# Designing a minibinder against a twin-arginine translocation pathway signal protein

A loop proline stands out on the target, a Pseudomonadota protein annotated as a twin-arginine translocation pathway signal: both helices of the starting 66-residue minibinder rest on it. All structures and binding outcomes here are computed, and none is measured.

Target: MLARRGLLRLGAGAALAAAAAPGLSLAQSVTPLAGAAVRRATLHNLHTGDTFNEVYFANGRYVPDALAEAMRVLRDWRNGEEHPMDPRLFDALHAINARLDTNQPFQIISGYRSSKTNAMLHERSSGVASNSQHTFGKASDVRVQGVDLRNLHKAALSVSAGGVGFYPVSNFVHVDVARVRQWTGV

Starting binder: QTSYEELRELFKQMIEVFNELQQNRKGGDDEEEDDFFWRLFYRLARSASSSSSEEEEEEEEDEEEQ

In silico complex, binder last:
């Protein structure tokens, strides 16, 4: 009887100590990963005037309502067509923003491009791919007010989330979440 | 006009499925599984926004070397 109570108390004490130690260690481990634990995107569509300023990831989960709202903000501004945007694009933009140390929104020059819009642009410019990542909801063309485009470009390259295109004449950086690659356009 | 309400609802549902898959995943991120999921989702989204079946070409974007 005494040995049985002693084992239960030792088991409970060890479990509490283990729970406290693993719990503390687990919290510390999750906290370093949670450098991205709460992710906000701040966007300003330069063509439509629409703004987005929402937490899109929290508690280990993407926020469906926020990402659905982003479909409207990132829509094809030429024809109003909406398409789901790959959530990894927002993670790329969030990581870029973290490297810039700014509270200014990403100014969106182009988000989703419908197949019709992209085909028109491709016919008019060799710099537009026939199967551009914009048509898959995986890309955005951005700049940030008050941030030198070259600094934005370097930040985007350092994230290594996908393709990065530098367009100094048009004054934007292309960011996508396809394979890692880079190019320069006009 | 094309209805985007259904597409938004489909997208919200796919986000919930993705969240559940990630919560159940052992050992952190798996880029191949994530990429496969979003490729499948992309095909569903294109089908929902179009009334006709579309055969997708090779989906890798050409490098924009210019």

Binder helix 1 lies along the target's Y62, P64, L67, M71 and that proline, P84. Helix 2 covers target H83 to R88, and an acidic tail reaches target R181 and W183. Each trial edits the template, the best binder so far.

## Helix 2 at the histidine

Trial 1 makes Y42H, and predicted affinity increases. The helix 2 tyrosine packed against target H83 and F136. Histidine keeps the F136 contact and hydrogen-bonds to H83, so a smaller ring with polar nitrogens seems to suit this spot, though the pose also shifts. Y42H enters the template.

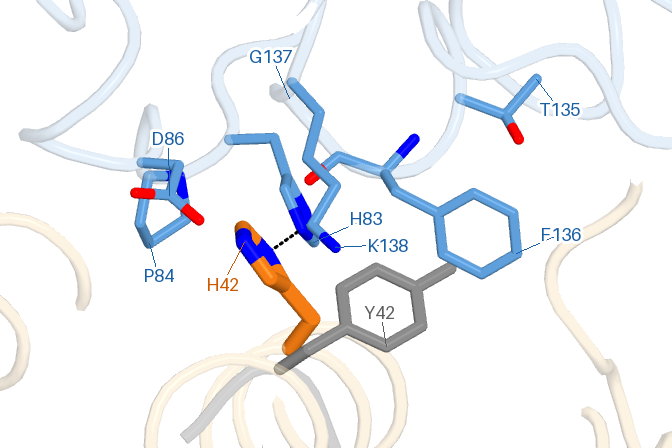
Y42H near target H83 and F136, with the old side chain gray, the new one orange and target residues blue. These views use one predicted model apiece and draw its polar contacts as dashes; only those that persist from model to model count as bonds in the text.

## Helix contacts and the acidic tail

Trial 2 combines I15K, E60G and E64R, and comes out far behind in the prediction. No reliable pose emerges. In helix 1, I15 sat against target Y62, P64, L67 and P87, while the tail's E60 paired with target R179 and E64 made backbone hydrogen bonds. Putting a charge on that nonpolar patch is a plausible cause, but the edits are not separated.

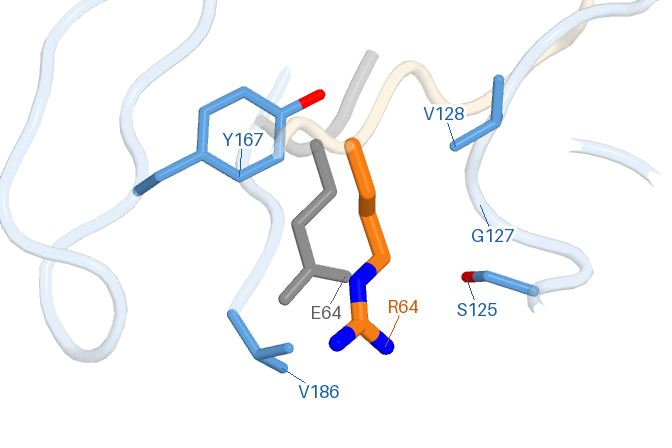
E64R near target G127, V128 and Y167.

Trial 3, D62L, leaves predicted affinity about level. The tail aspartate lay against target W183, whereas leucine only grazes target S130. The added hydrophobic surface apparently finds nowhere to settle.

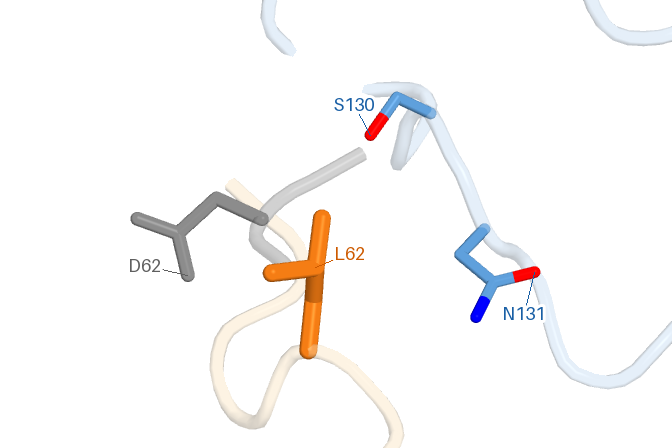
D62L near target S130 and N131.

With N19F, E59M and E64H in trial 4, the modelled interaction is essentially unchanged. Phenylalanine in helix 1 still touches target R61 but gives up the asparagine's hydrogen bond to the target Y62 backbone. The tail loses backbone bonds to target Q133, G127 and Y167. The contacts do not explain why these losses cost so little.

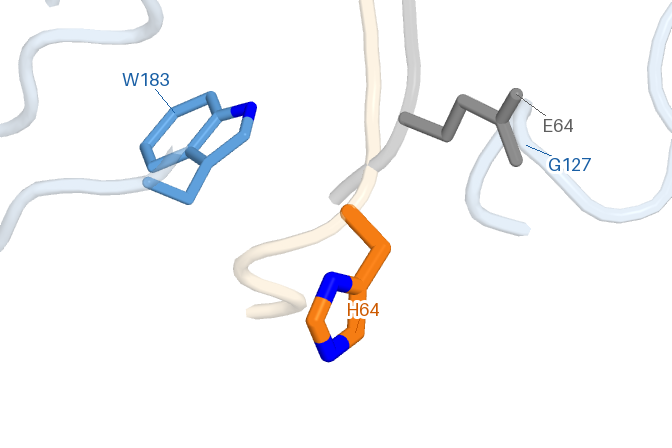
E64H near target G127 and W183.

Trial 5 brings A45E, D62E and E64R, and predicted affinity is lower. In helix 2, A45 rested on target P84; glutamate moves to target H83, and the hydrogen bond from binder H42 disappears. In the tail, E62 only skims target W183, and R64 touches target G127 without the former backbone bonds. Crowding beside the histidine may contribute.

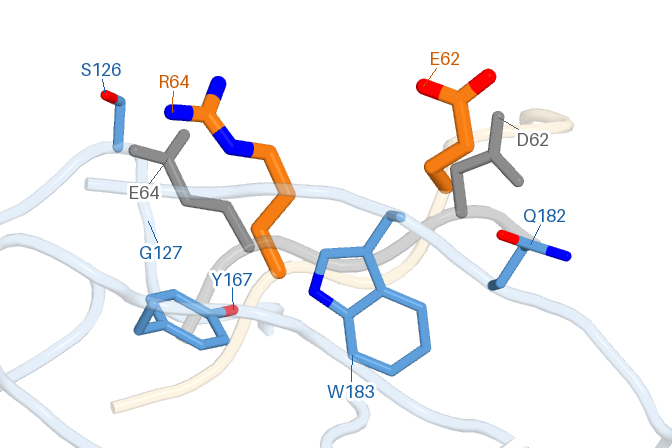
E64R and D62E near target G127, Y167 and W183.

## Around the target's P84 to R88 stretch

Trial 6, W38R, scores below the template in the prediction. The helix 2 tryptophan covered target D86 and P87. Arginine instead lies against target R88, like charge beside like, and binder D35 loses its salt bridge to R88. A flexible chain is probably a poor substitute for the broad ring.

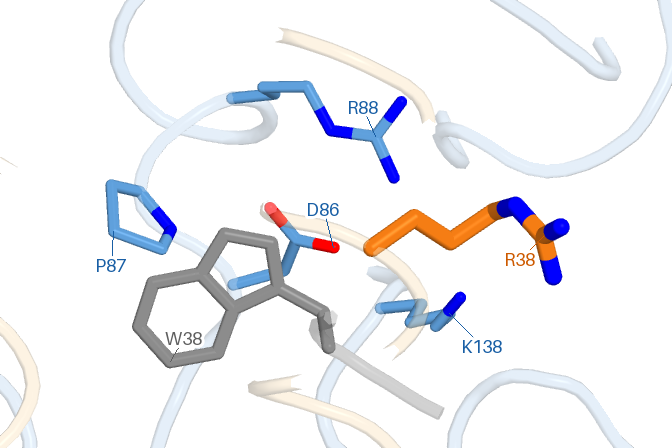
W38R near target D86, P87 and R88.

In trial 7, F41Y makes the modelled interaction weaker. This helix 2 ring stays on target P84, and the tyrosine adds hydrogen bonds to the backbone of target P84 and D86. However, the pose shifts, separating binder F11 from target A68 and binder D35 from target R88. Accommodating the hydroxyl seems to cost more than its bonds return.

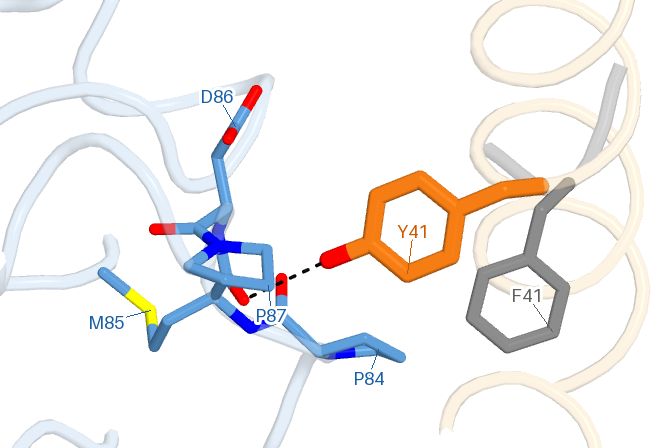
F41Y near target P84, M85 and D86.

## The tail and the helix faces

E59H, in trial 8, makes little difference to predicted affinity. The tail glutamate touched target N131 and bonded through its backbone to target Q133; histidine only brushes N131. New contacts elsewhere, including binder E64 on target W183, may compensate.

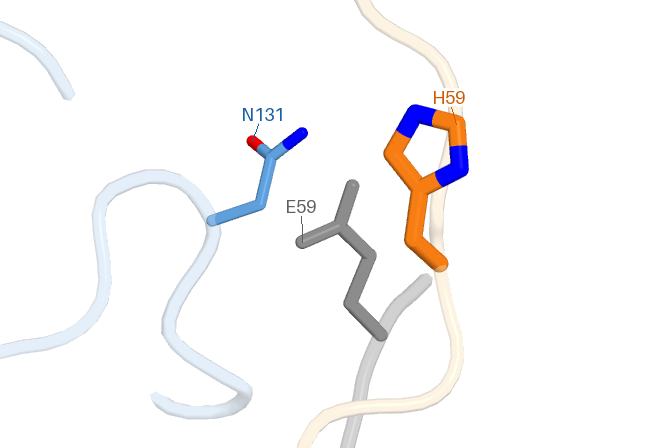
E59H near target N131.

Trial 9 joins L7I, W38P and R46M, and predicted affinity decreases. Isoleucine in helix 1 keeps the leucine's contacts with target M71 and P84. In helix 2, proline largely vacates the tryptophan's site, and methionine cannot replace the arginine's hydrogen bond to the target T135 backbone. Proline also disrupts helices, making these last two edits the likelier causes.

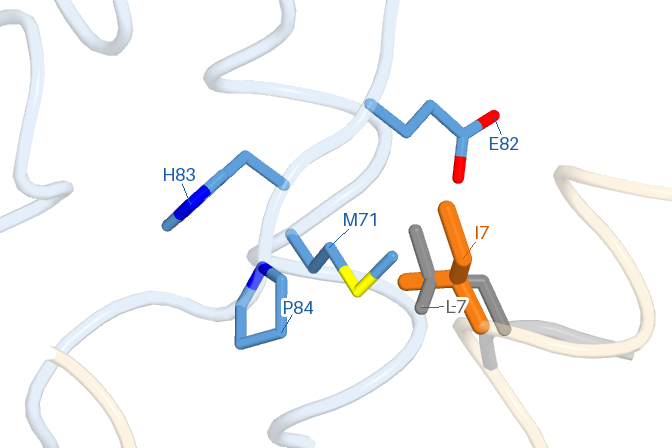
L7I near target M71 and P84.

Trial 10 applies Y4T, I15D and D35Q, and predicted affinity is much lower. Threonine trades packing on target E81 and E82 for hydrogen bonds to E82, while glutamine loses the salt bridge to target R88. Aspartate pairs with target R61 but keeps only P64 from the isoleucine's patch. As in trial 2, a charge at binder position 15 accompanies a large drop, suggesting that it needs a nonpolar side chain.

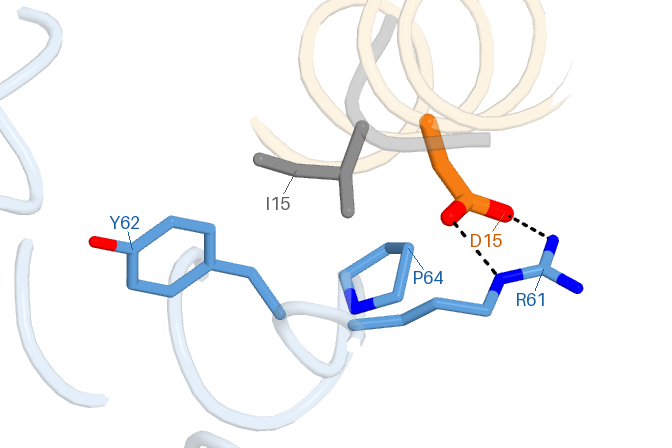
I15D near target R61, Y62 and P64.

Trial 11, with N19I, E20I and E57L, comes out behind in the prediction. The helix 1 isoleucines forfeit a hydrogen bond to the target Y62 backbone and a salt bridge to target R61. Binder I15 and F18 also leave Y62. The tail leucine swaps a backbone bond to target N131 for packing on target F136, apparently too little to compensate.

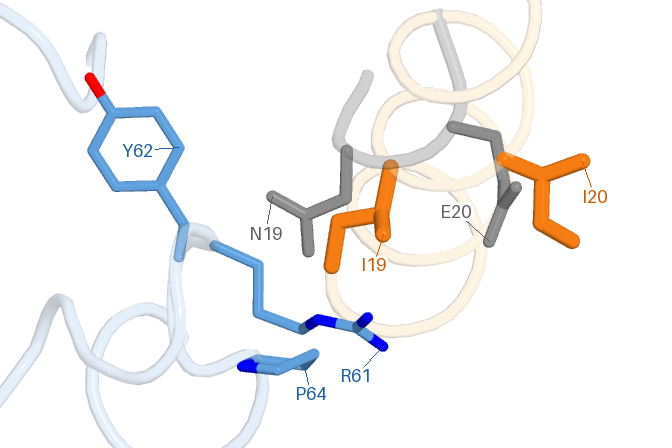
N19I and E20I near target R61, Y62 and P64.

Trial 12 tests E60Y, and predicted affinity holds roughly steady. The glutamate's salt bridge to target R179 goes, and tyrosine finds no lasting partner. That charge pair seems dispensable, perhaps because it is exposed to water.

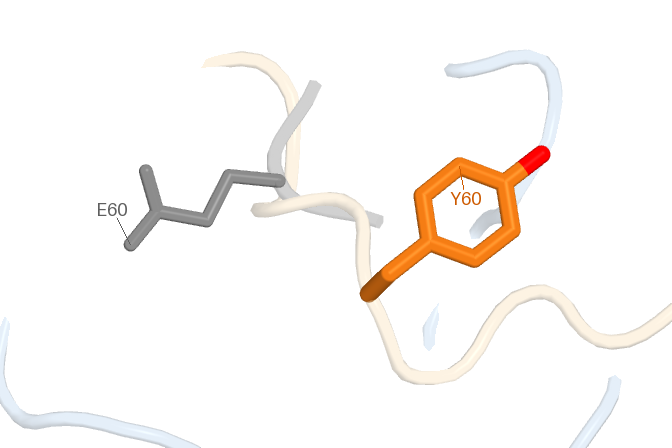
E60Y, with no target residue close enough to draw.

Y4T, A45L and D62E together, in trial 13, score about even with the template in the prediction. Threonine retains target E82, leucine stays on target P84 as alanine did, and the tail glutamate leaves target W183. Binder H42 loses its hydrogen bond too, so that bond alone cannot account for the outcomes.

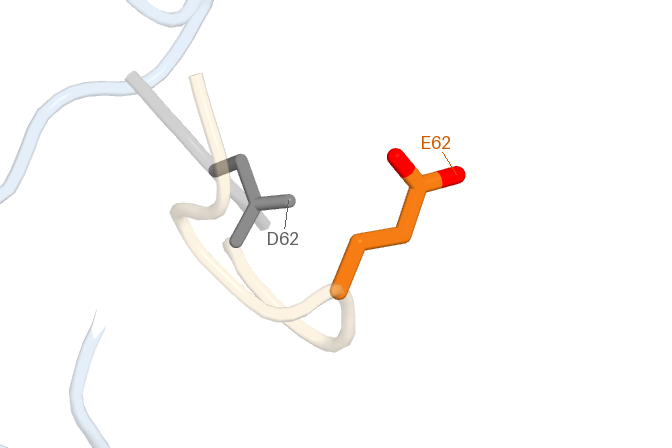
D62E, with no target residue close enough to draw.

In trial 14, A48L, S49Q and E61G make the modelled interaction stronger. Helix 2 positions 48 and 49 have no stable target contact before or after. The tail glutamate only skimmed the target, whereas glycine hydrogen-bonds through its backbone to target R181, and binder E63 gains a backbone bond to target W183. Glycine's flexibility may let the tail settle closer, though the helix edits could also contribute. All three join the template.

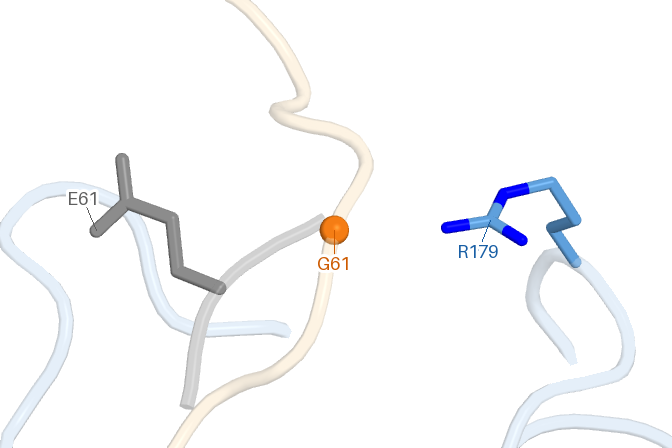
E61G near target R179.

## Along the two helices

Trial 15 makes W38Y, and predicted affinity is lower. Tyrosine keeps target D86 but exchanges P87 for R88, and binder D35 loses its salt bridge. Like arginine, it fails to cover P87, suggesting that an aromatic ring alone is insufficient.

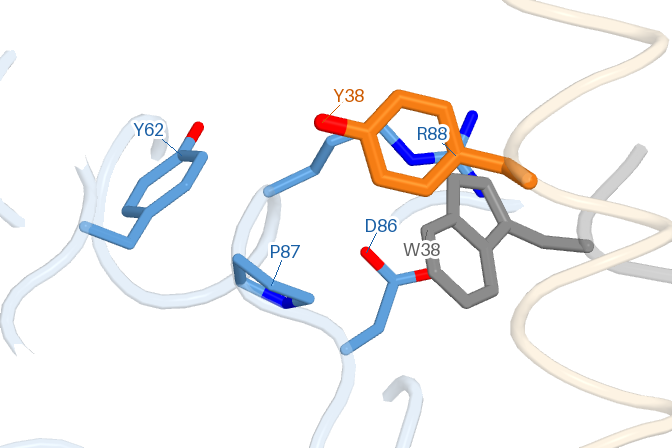
W38Y near target D86, P87 and R88.

With L10I in trial 16, predicted affinity decreases. Neither side chain holds a steady target contact, so local contacts offer no explanation. A beta-branched residue may unsettle helix 1; the pose shifts, and the tail loses bonds to target R179, W183 and G127.

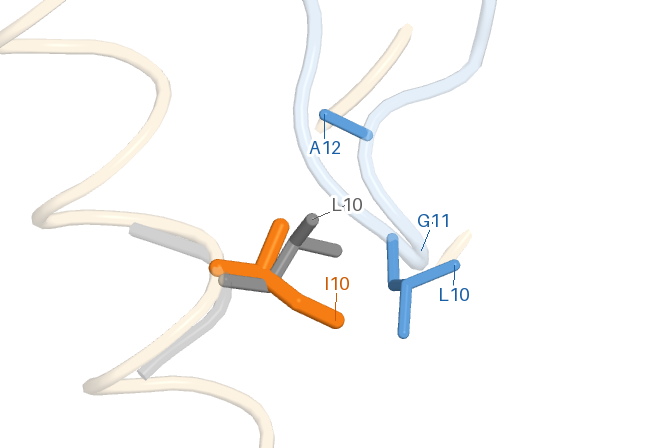
Binder L10I near the target's own L10, G11 and A12.

Trial 17, E16D, leaves the modelled interaction much as it was. The shorter helix 1 acid keeps the salt bridge to target R61 but no longer touches target P64. That packing appears to matter little.

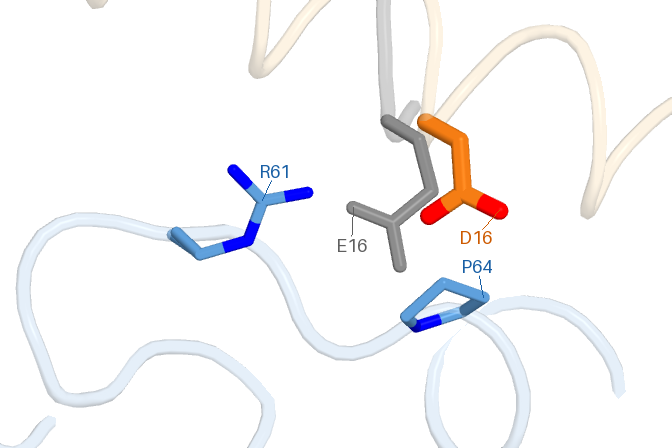
E16D near target R61 and P64.

Trial 18 combines M14F, W38Y and A45V, and falls behind the template in the prediction. Position 14 in helix 1 stays clear of the target. Tyrosine again abandons target P87, while valine touches target H83 as well as P84, and binder H42 loses its bond to H83. W38Y alone already lowered predicted affinity, so it may suffice to explain this result.

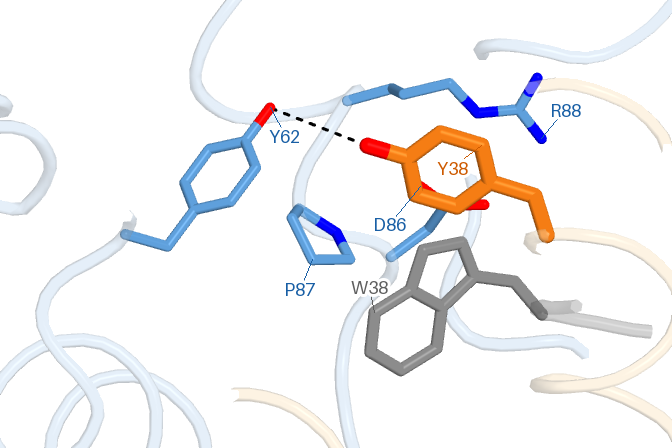
W38Y near target Y62, D86, P87 and R88.

## What the target wants

The best design is that of trial 14, carrying Y42H, A48L, S49Q and E61G. Its predicted affinity is far higher than the starting binder's, and its interface is modelled with confidence.

Final binder: QTSYEELRELFKQMIEVFNELQQNRKGGDDEEEDDFFWRLFHRLARSLQSSSSEEEEEEEGDEEEQ

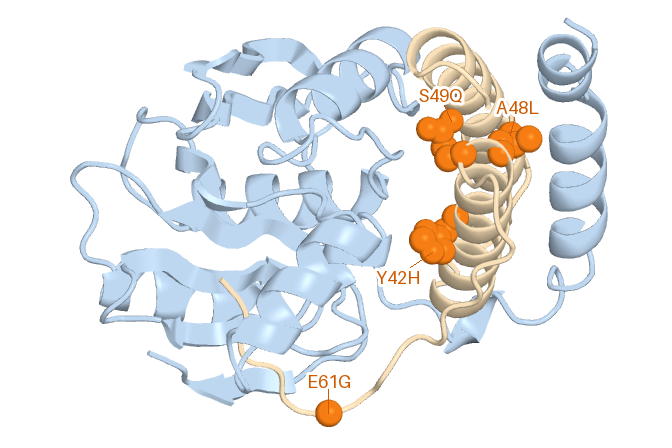
The final complex, with the target pale blue, the binder pale orange and side chains that differ from the start as orange spheres.

The predictions favor a nonpolar helix 1 face, with binder L7, F11, I15 and F18 covering target Y62, P64, L67, M71 and P84. Polar residues border it: binder R8 and K12 pair with target E82 and D65, while E16, N19 and E20 meet target R61.

On helix 2, they favor tryptophan at 38 over target P87, phenylalanine at 41 on target P84, and histidine at 42 beside target H83. Alanine fits at 45, and binder D35 and R46 supply polar links to target R88 and T135. The tail tolerates several substitutions, and the best version stays acidic, with glycine at 61 and backbone bonds to target R181 and W183.

The predictions argue against replacing W38, adding a hydroxyl at 41 or using isoleucine at 10. Charged residues at 15 also look unfavorable, although they were tried only alongside other edits.